User: The target is a bacterial PTS EIIB type-4 domain-containing protein.

Target sequence: MPLVLARIDCRLIHGQVVETWVPHTAADSLIVANDDLAGNTFLRSVMELAVPPAVRVRFCRLDEAIRVLAEADRNGERSILLVASAADAVNLRKAGAAFDLLNIGNLHFSEGKVEISPSVFFAPEDFEALGWFRSHGVSVLVQGTPFEAGTSFDAERE

Starting minibinder: MTPFERQMKGLRDALDAYLADVQRKIDNTPVGSEEWKKLVREYNMGVQVKKDLLELEEEHHARQ

A model of the two together, with the target as the first chain:
């Protein structure tokens, strides 16, 4: 199965993902691509506590993610891909991650960022990534849960 | 104390000790270095995990 969701959430595994997106997509697999977390067995273990036992969780480095996604696909898993930043999502898309819709659920505020939603704030590089996605056949949906209205930035037509 | 409450106390204590250790590493690393930036990201991630853990505890209590 291809990815059922590709999501940017700087919190990675969080209650919104587990309680809404997992059941909404019927996902049975979470793949977290994050270099800092991949090497942190303690924090990984704590994050896993929020995930139902029936959902497989994998943590990997960004350079491992395509291989892990291919393995999940071969196993017939319905996978949610989680990354912490738009740059990581661009890198994975360039590397061959098969998604045509990108969800942005959370990007933390910091000085100089522009509010897109109460939980999503864009730096200049996030706007650049948005443009890149739209020009490469990826629609972007800023939406925290599947039950709320989102802000959509559709892929550009050829 | 229920088994859930005992597990949560153990995780809180371990997480507090972990965050204290990361803070010590930050304090001994040149500000702005790549290592310092990695440690700050690690610390912030740990803080977020702690918030999520407290949320799980609050949710469990509300079901009582």
């Amino acid at each position: 199965m291809p990815l059922v969701l590709a999501r940017i959430d700087c919190r990675l595994i969080h209650g919104q993902v587990v309680e809404t997106w997992v059941p909404h997509t019927a996902a049975d697999s979470l793949i977290v691509a994050n270099d800092d977390l991949a090497g942190n067995t303690f924090l990984r273990s704590v994050m896993e506590l929020a995930v139902p036992p029936a959902v497989r969780v994998r943590f990997c480095r960004l350079d491992e993610a395509i291989r892990v996604l291919a393995e999940a696909d071969r196993n017939g898993e319905r996978s949610i891909l989680l990354v912490a930043s738009a740059a990581d999502a661009v890198n994975l898309r360039k590397a061959g991650a098969a998604f045509d819709l990108l969800n942005i659920g959370n990007l933390h505020f910091s000085e100089g960022k522009v509010e897109i939603s109460p939980s999503v704030f864009f730096a200049p590089e996030d706007f650049e990534a948005l443009g890149w996605f739209r020009s490469h056949g990826v629609s972007v949906l800023v939406q925290g849960t599947p039950f709320e209205a989102g802000t959509s930035f559709d892929a550009e037509r050829e | 104390m229920t088994p859930f409450e005992r597990q949560m106390k153990g995780l809180r204590d371990a997480l507090d000790a972990y965050l204290a250790d990361v803070q010590r590493k930050i304090d001994n690393t040149p500000v702005g270095s790549e290592e310092w930036k990695k440690l700050v990201r690690e610390y912030n991630m740990g803080v977020q995990v702690k918030k999520d853990l407290l949320e799980l505890e609050e949710e469990h209590h509300a079901r009582q």

All structures and effects on binding discussed here are computed, not measured.

What does the binder substitution G46D do?

Advisor: G46D is predicted to weaken binding greatly, so the start remains the reference. G46, in the binder's second helix, just grazes target L43, and with aspartate the binder has no reliable placement. A charged side chain probably fits poorly beside that leucine.

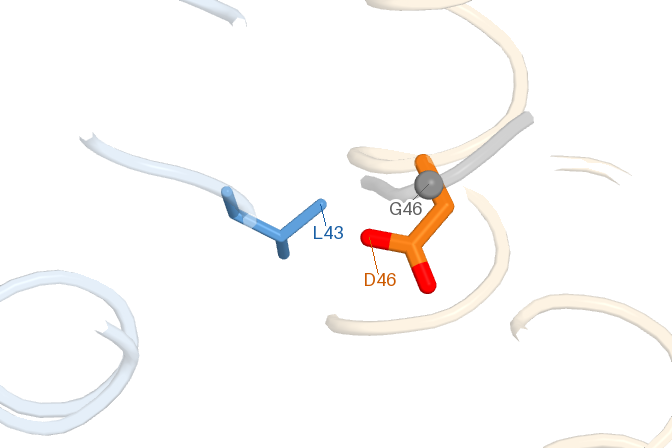
G46D beside target L43, with the old side chain gray, the new one orange and target residues blue. Each close-up shows one of several predicted models, with close polar atoms joined by dashes; the text follows the consensus of the predictions, so the two can differ.

User: What about M45V+E59Q?

Advisor: It ranks worse, with no dependable pose. In helix 2, M45 rests against target L37 and L43, while E59 lies near the like-charged target E19. Losing methionine's reach may outweigh any relief from repulsion, but the effects are not separated.

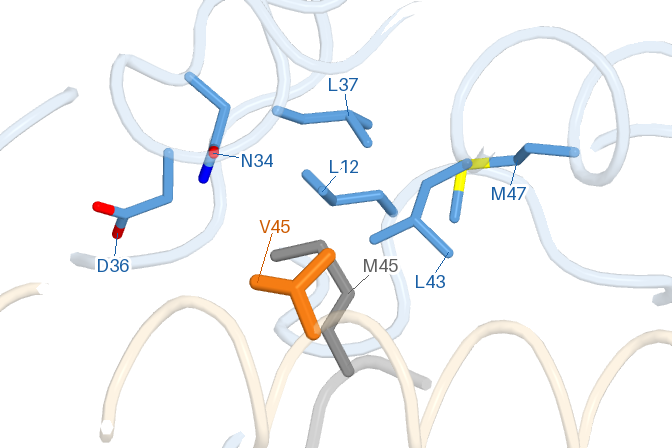
M45V among target L12, N34, D36, L37, L43 and M47.

User: And L56D?

Advisor: L56D is expected to enhance affinity greatly and becomes the reference. Neither residue at this helix 2 position touches the target consistently, but binder D52 gains a salt bridge to target R11. The benefit may be indirect, perhaps from extra negative charge favoring an approach to that arginine.

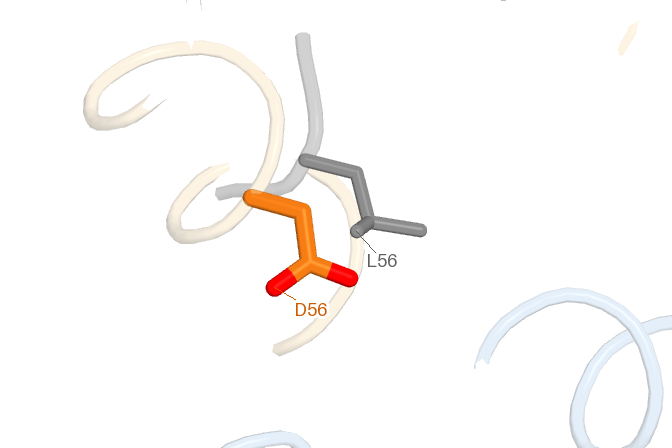
L56D, with no target residue near enough to draw.

User: How does K38G+D52E fare on top of L56D?

Advisor: It scores far below the reference. Binder K38 loses a faint contact with target D36. E52 keeps the salt bridge to target R11 but lacks D52's packing against target H14. The longer acid may fit less well, or glycine may loosen helix 2.

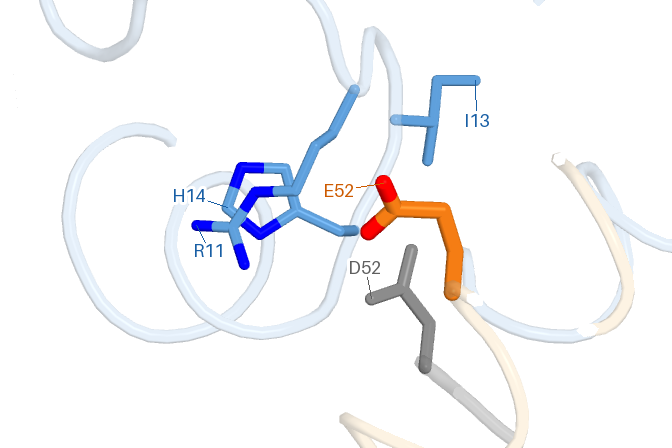
D52E with target R11, I13 and H14.

User: What happens with K38R+R41A?

Advisor: Predicted binding is much weaker. Alanine removes R41's salt bridge to target D36, and R38 finds no lasting partner. Binder V49 also leaves target V46. New contacts, from binder D56 to target H14 and binder E59 to target R11, apparently fail to compensate.

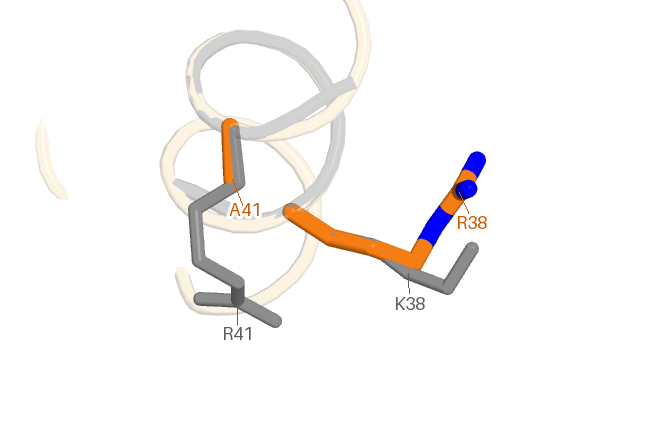
K38R+R41A, with the old binder overlaid on the new pose and no target residue close enough to show.

User: And Y18Q+D52V?

Advisor: This design ranks far worse and cannot be placed with confidence. Y18, in helix 1, hydrogen-bonds to target N40 and lies against target F42 and L43. Glutamine lacks its aromatic ring, and valine cannot replace D52's charge pairing with target R11. Either loss could matter.

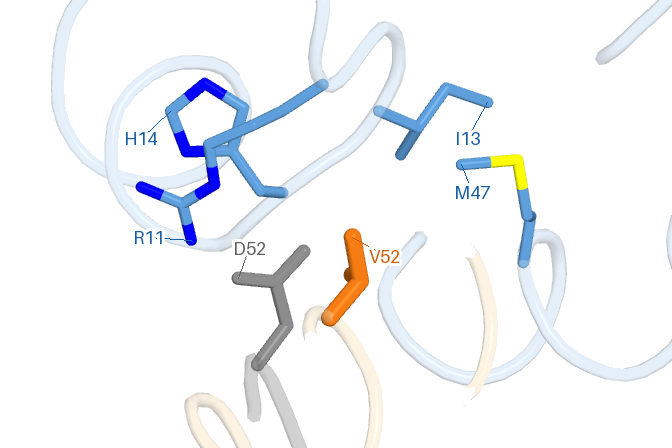
D52V near target R11, I13, H14 and M47.

User: What does Q48R do?

Advisor: Q48R is expected to reduce affinity sharply. In helix 2, Q48 leans on target R11, whereas arginine packs against and hydrogen-bonds to target H108 instead. A positive charge beside R11 is plausibly unfavorable despite the new bond.

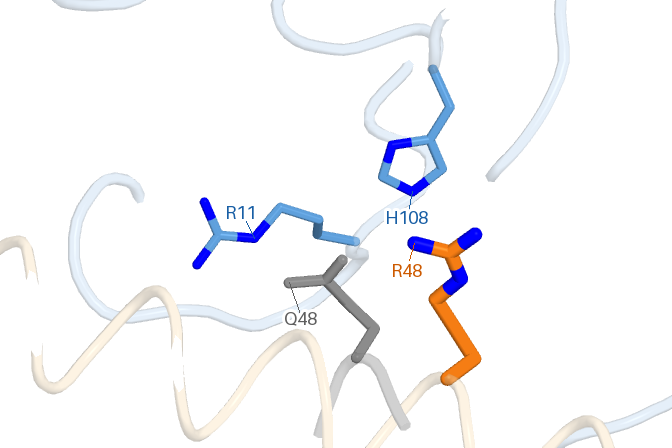
Q48R with target R11 and H108.

User: How about L15V+K38A?

Advisor: It scores below the reference. In helix 1, V15 still meets target F42 as leucine does, while A38 gives up lysine's light touch on target D36. Valine's smaller size or lower helix propensity may contribute, though the contacts reveal little.

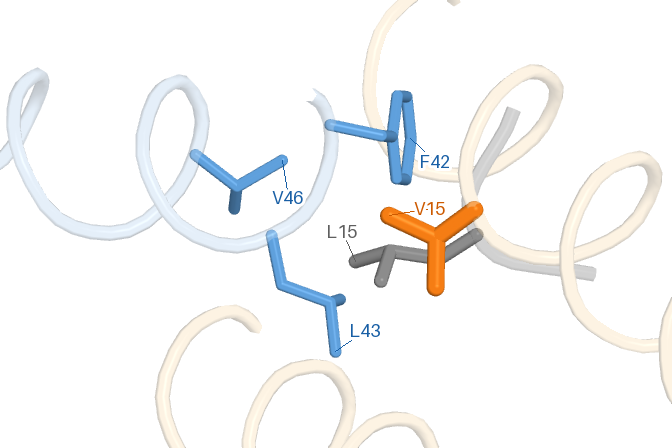
L15V beside target F42, L43 and V46.

User: And M8I+Q48R?

Advisor: By the model, this design is much less likely to bind. Position 8 in helix 1 has no persistent target contact with either residue. R48 again loses glutamine's packing on target R11, now only brushing target C10. Given its result alone, Q48R probably explains much of the drop.

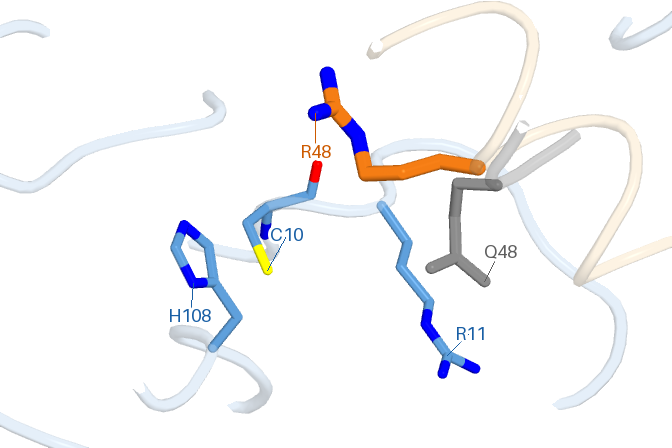
Q48R with target C10, R11 and H108.

User: What about V40I?

Advisor: V40I ranks about level with the reference and is not carried forward. Neither side chain at this helix 2 position engages the target steadily. Binder R41 adds packing against target D36, without evident benefit.

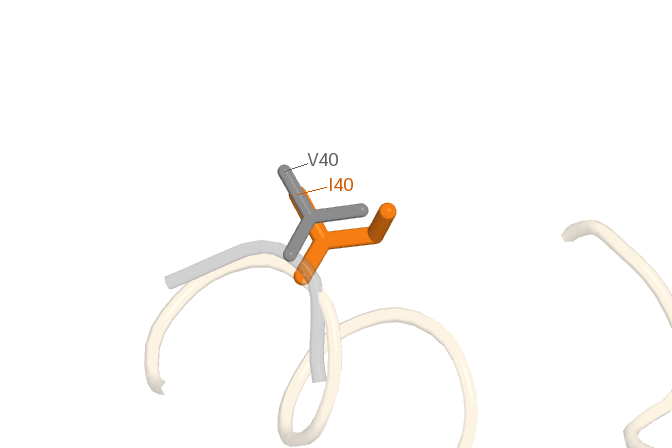
V40I, with no target residue within drawing range.

User: How does V49F do?

Advisor: V49F is predicted to weaken binding. In helix 2, V49 nestles against target L43, V46 and M47, and phenylalanine keeps only the latter two. Binder A14 and L15 lose target F42, and binder R41 loses its salt bridge, while binder D56, E59 and H60 gain contacts. The bulky ring seems to shift the whole binder.

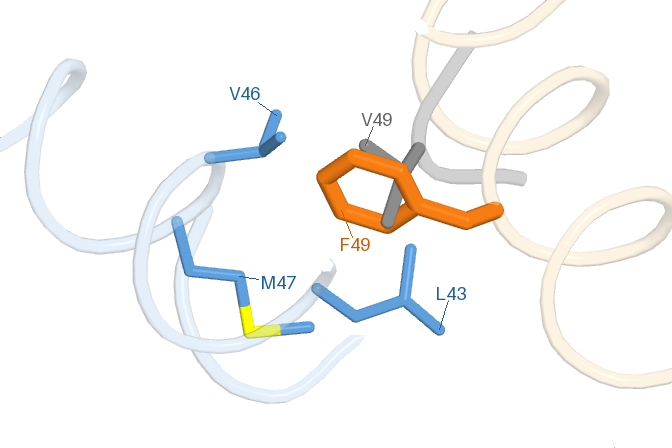
V49F against target L43, V46 and M47.

User: And G46L+E55H?

Advisor: It ranks far worse, and its pose is uncertain. Leucine adds bulk where G46 skims target L43, and histidine replaces an acid that pairs with target R11. Together with G46D, this suggests little room at position 46, although losing E55 could also be responsible.

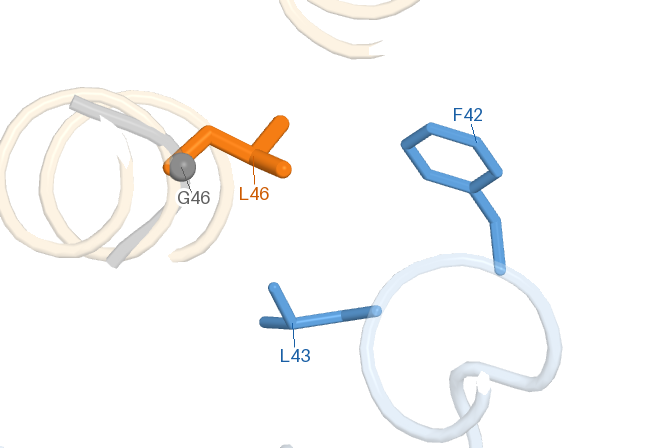
G46L beside target F42 and L43.

User: What does L11Y do?

Advisor: Expected affinity falls. Both side chains reach target L49 from helix 1, so the contacts do not explain the difference. The larger, more polar tyrosine may suit that leucine less well.

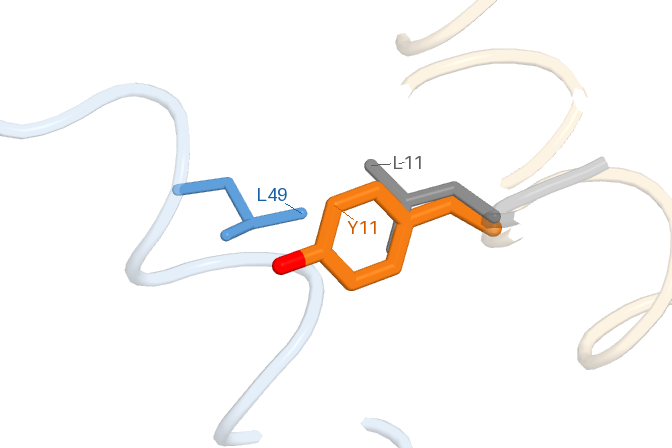
L11Y next to target L49.

User: How about E42S+E59R?

Advisor: The pair is predicted to strengthen binding and joins L56D in the reference. Where E59 puts a negative charge near target E19, R59 forms a salt bridge with it and rests on target G15. Binder position 42 touches the target only lightly before and after, and binder R41 adds packing on target D36. Turning repulsion into attraction is a plausible cause, but neither substitution is tested alone.

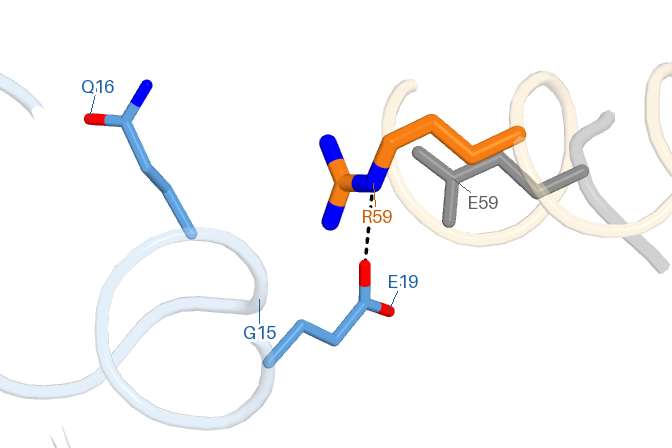
E59R with target G15, Q16 and E19.

User: What happens with M45F+H60K?

Advisor: It scores far below the new reference. F45 retains methionine's contacts with target L37 and L43 and adds target L12 and M47, while binder position 60 has no stable partner either way. The added contacts do not explain the decline, though the rigid ring may fit less comfortably than flexible methionine.

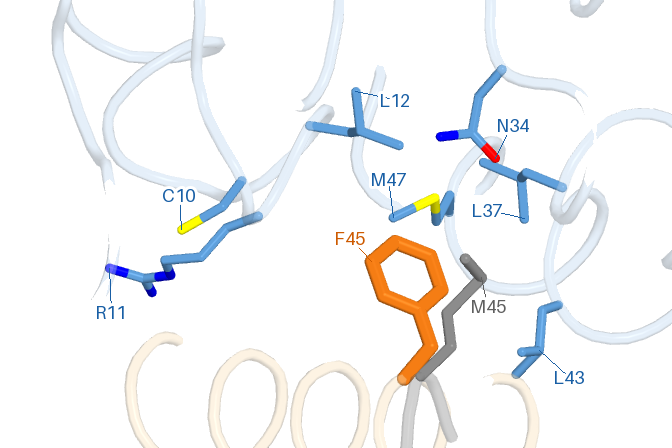
M45F among target C10, R11, L12, N34, L37, L43 and M47.

User: And M45F+V49F?

Advisor: This design is much less likely to bind, by the model. F45 trades target L37 and L43 for L12 and M47, and F49 also loses target L43. Binder L15 moves from target F42 to V46, binder R59 leaves target G15, and binder Q7 gains a hydrogen bond to the backbone of target L49. The rings probably crowd the hydrophobic patch and displace the helices.

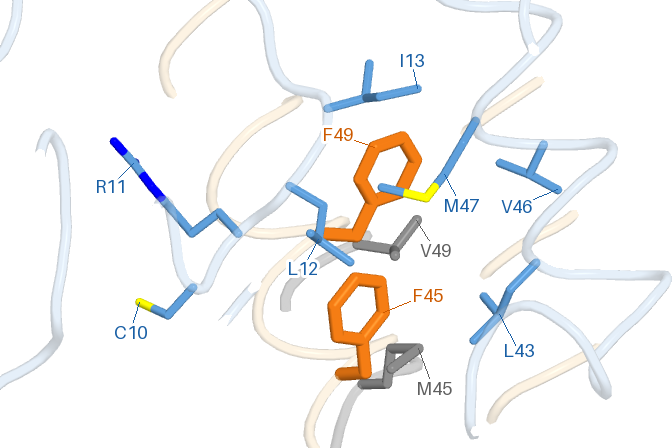
M45F+V49F with target C10, R11, L12, I13, L43, V46 and M47.

User: Which design is best overall?

Advisor: The one carrying E42S+L56D+E59R, which ranks far better than the start and has a confidently predicted interface.

Final sequence: MTPFERQMKGLRDALDAYLADVQRKIDNTPVGSEEWKKLVRSYNMGVQVKKDLLEDEERHHARQ

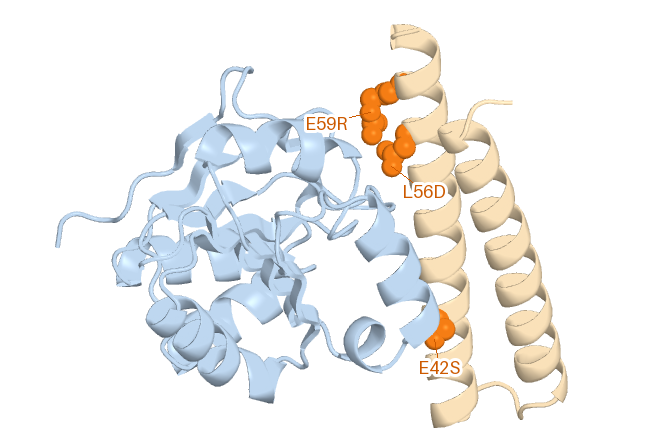
The final complex, with the target pale blue, the binder pale orange and the side chains changed by E42S+L56D+E59R as orange spheres.

User: What does this target want from a binder?

Advisor: The predictions favor a closely fitted hydrophobic center. On binder helix 1, aliphatic L11 meets target L49, A14 and L15 cover target F42, and Y18 combines ring packing with a hydrogen bond to target N40. On helix 2, flexible M45 and compact V49 together cover target L37, L43, V46 and M47, with tiny G46 alongside.

Around that center, they favor complementary charges: binder R41 for target D36, binder D52 and E55 for target R11, and binder R59 and R63 for target E19. Neutral Q48 suits the spot beside target R11, and aspartate at binder position 56 helps without a steady contact of its own.

The predictions argue against aromatic rings at binder positions 11 and 49, aspartate at 46 and arginine at 48. Less directly, paired substitutions caution against replacing M45, Y18, R41 or D52, or adding bulk at 46. Extra contacts alone do not make a design rank better.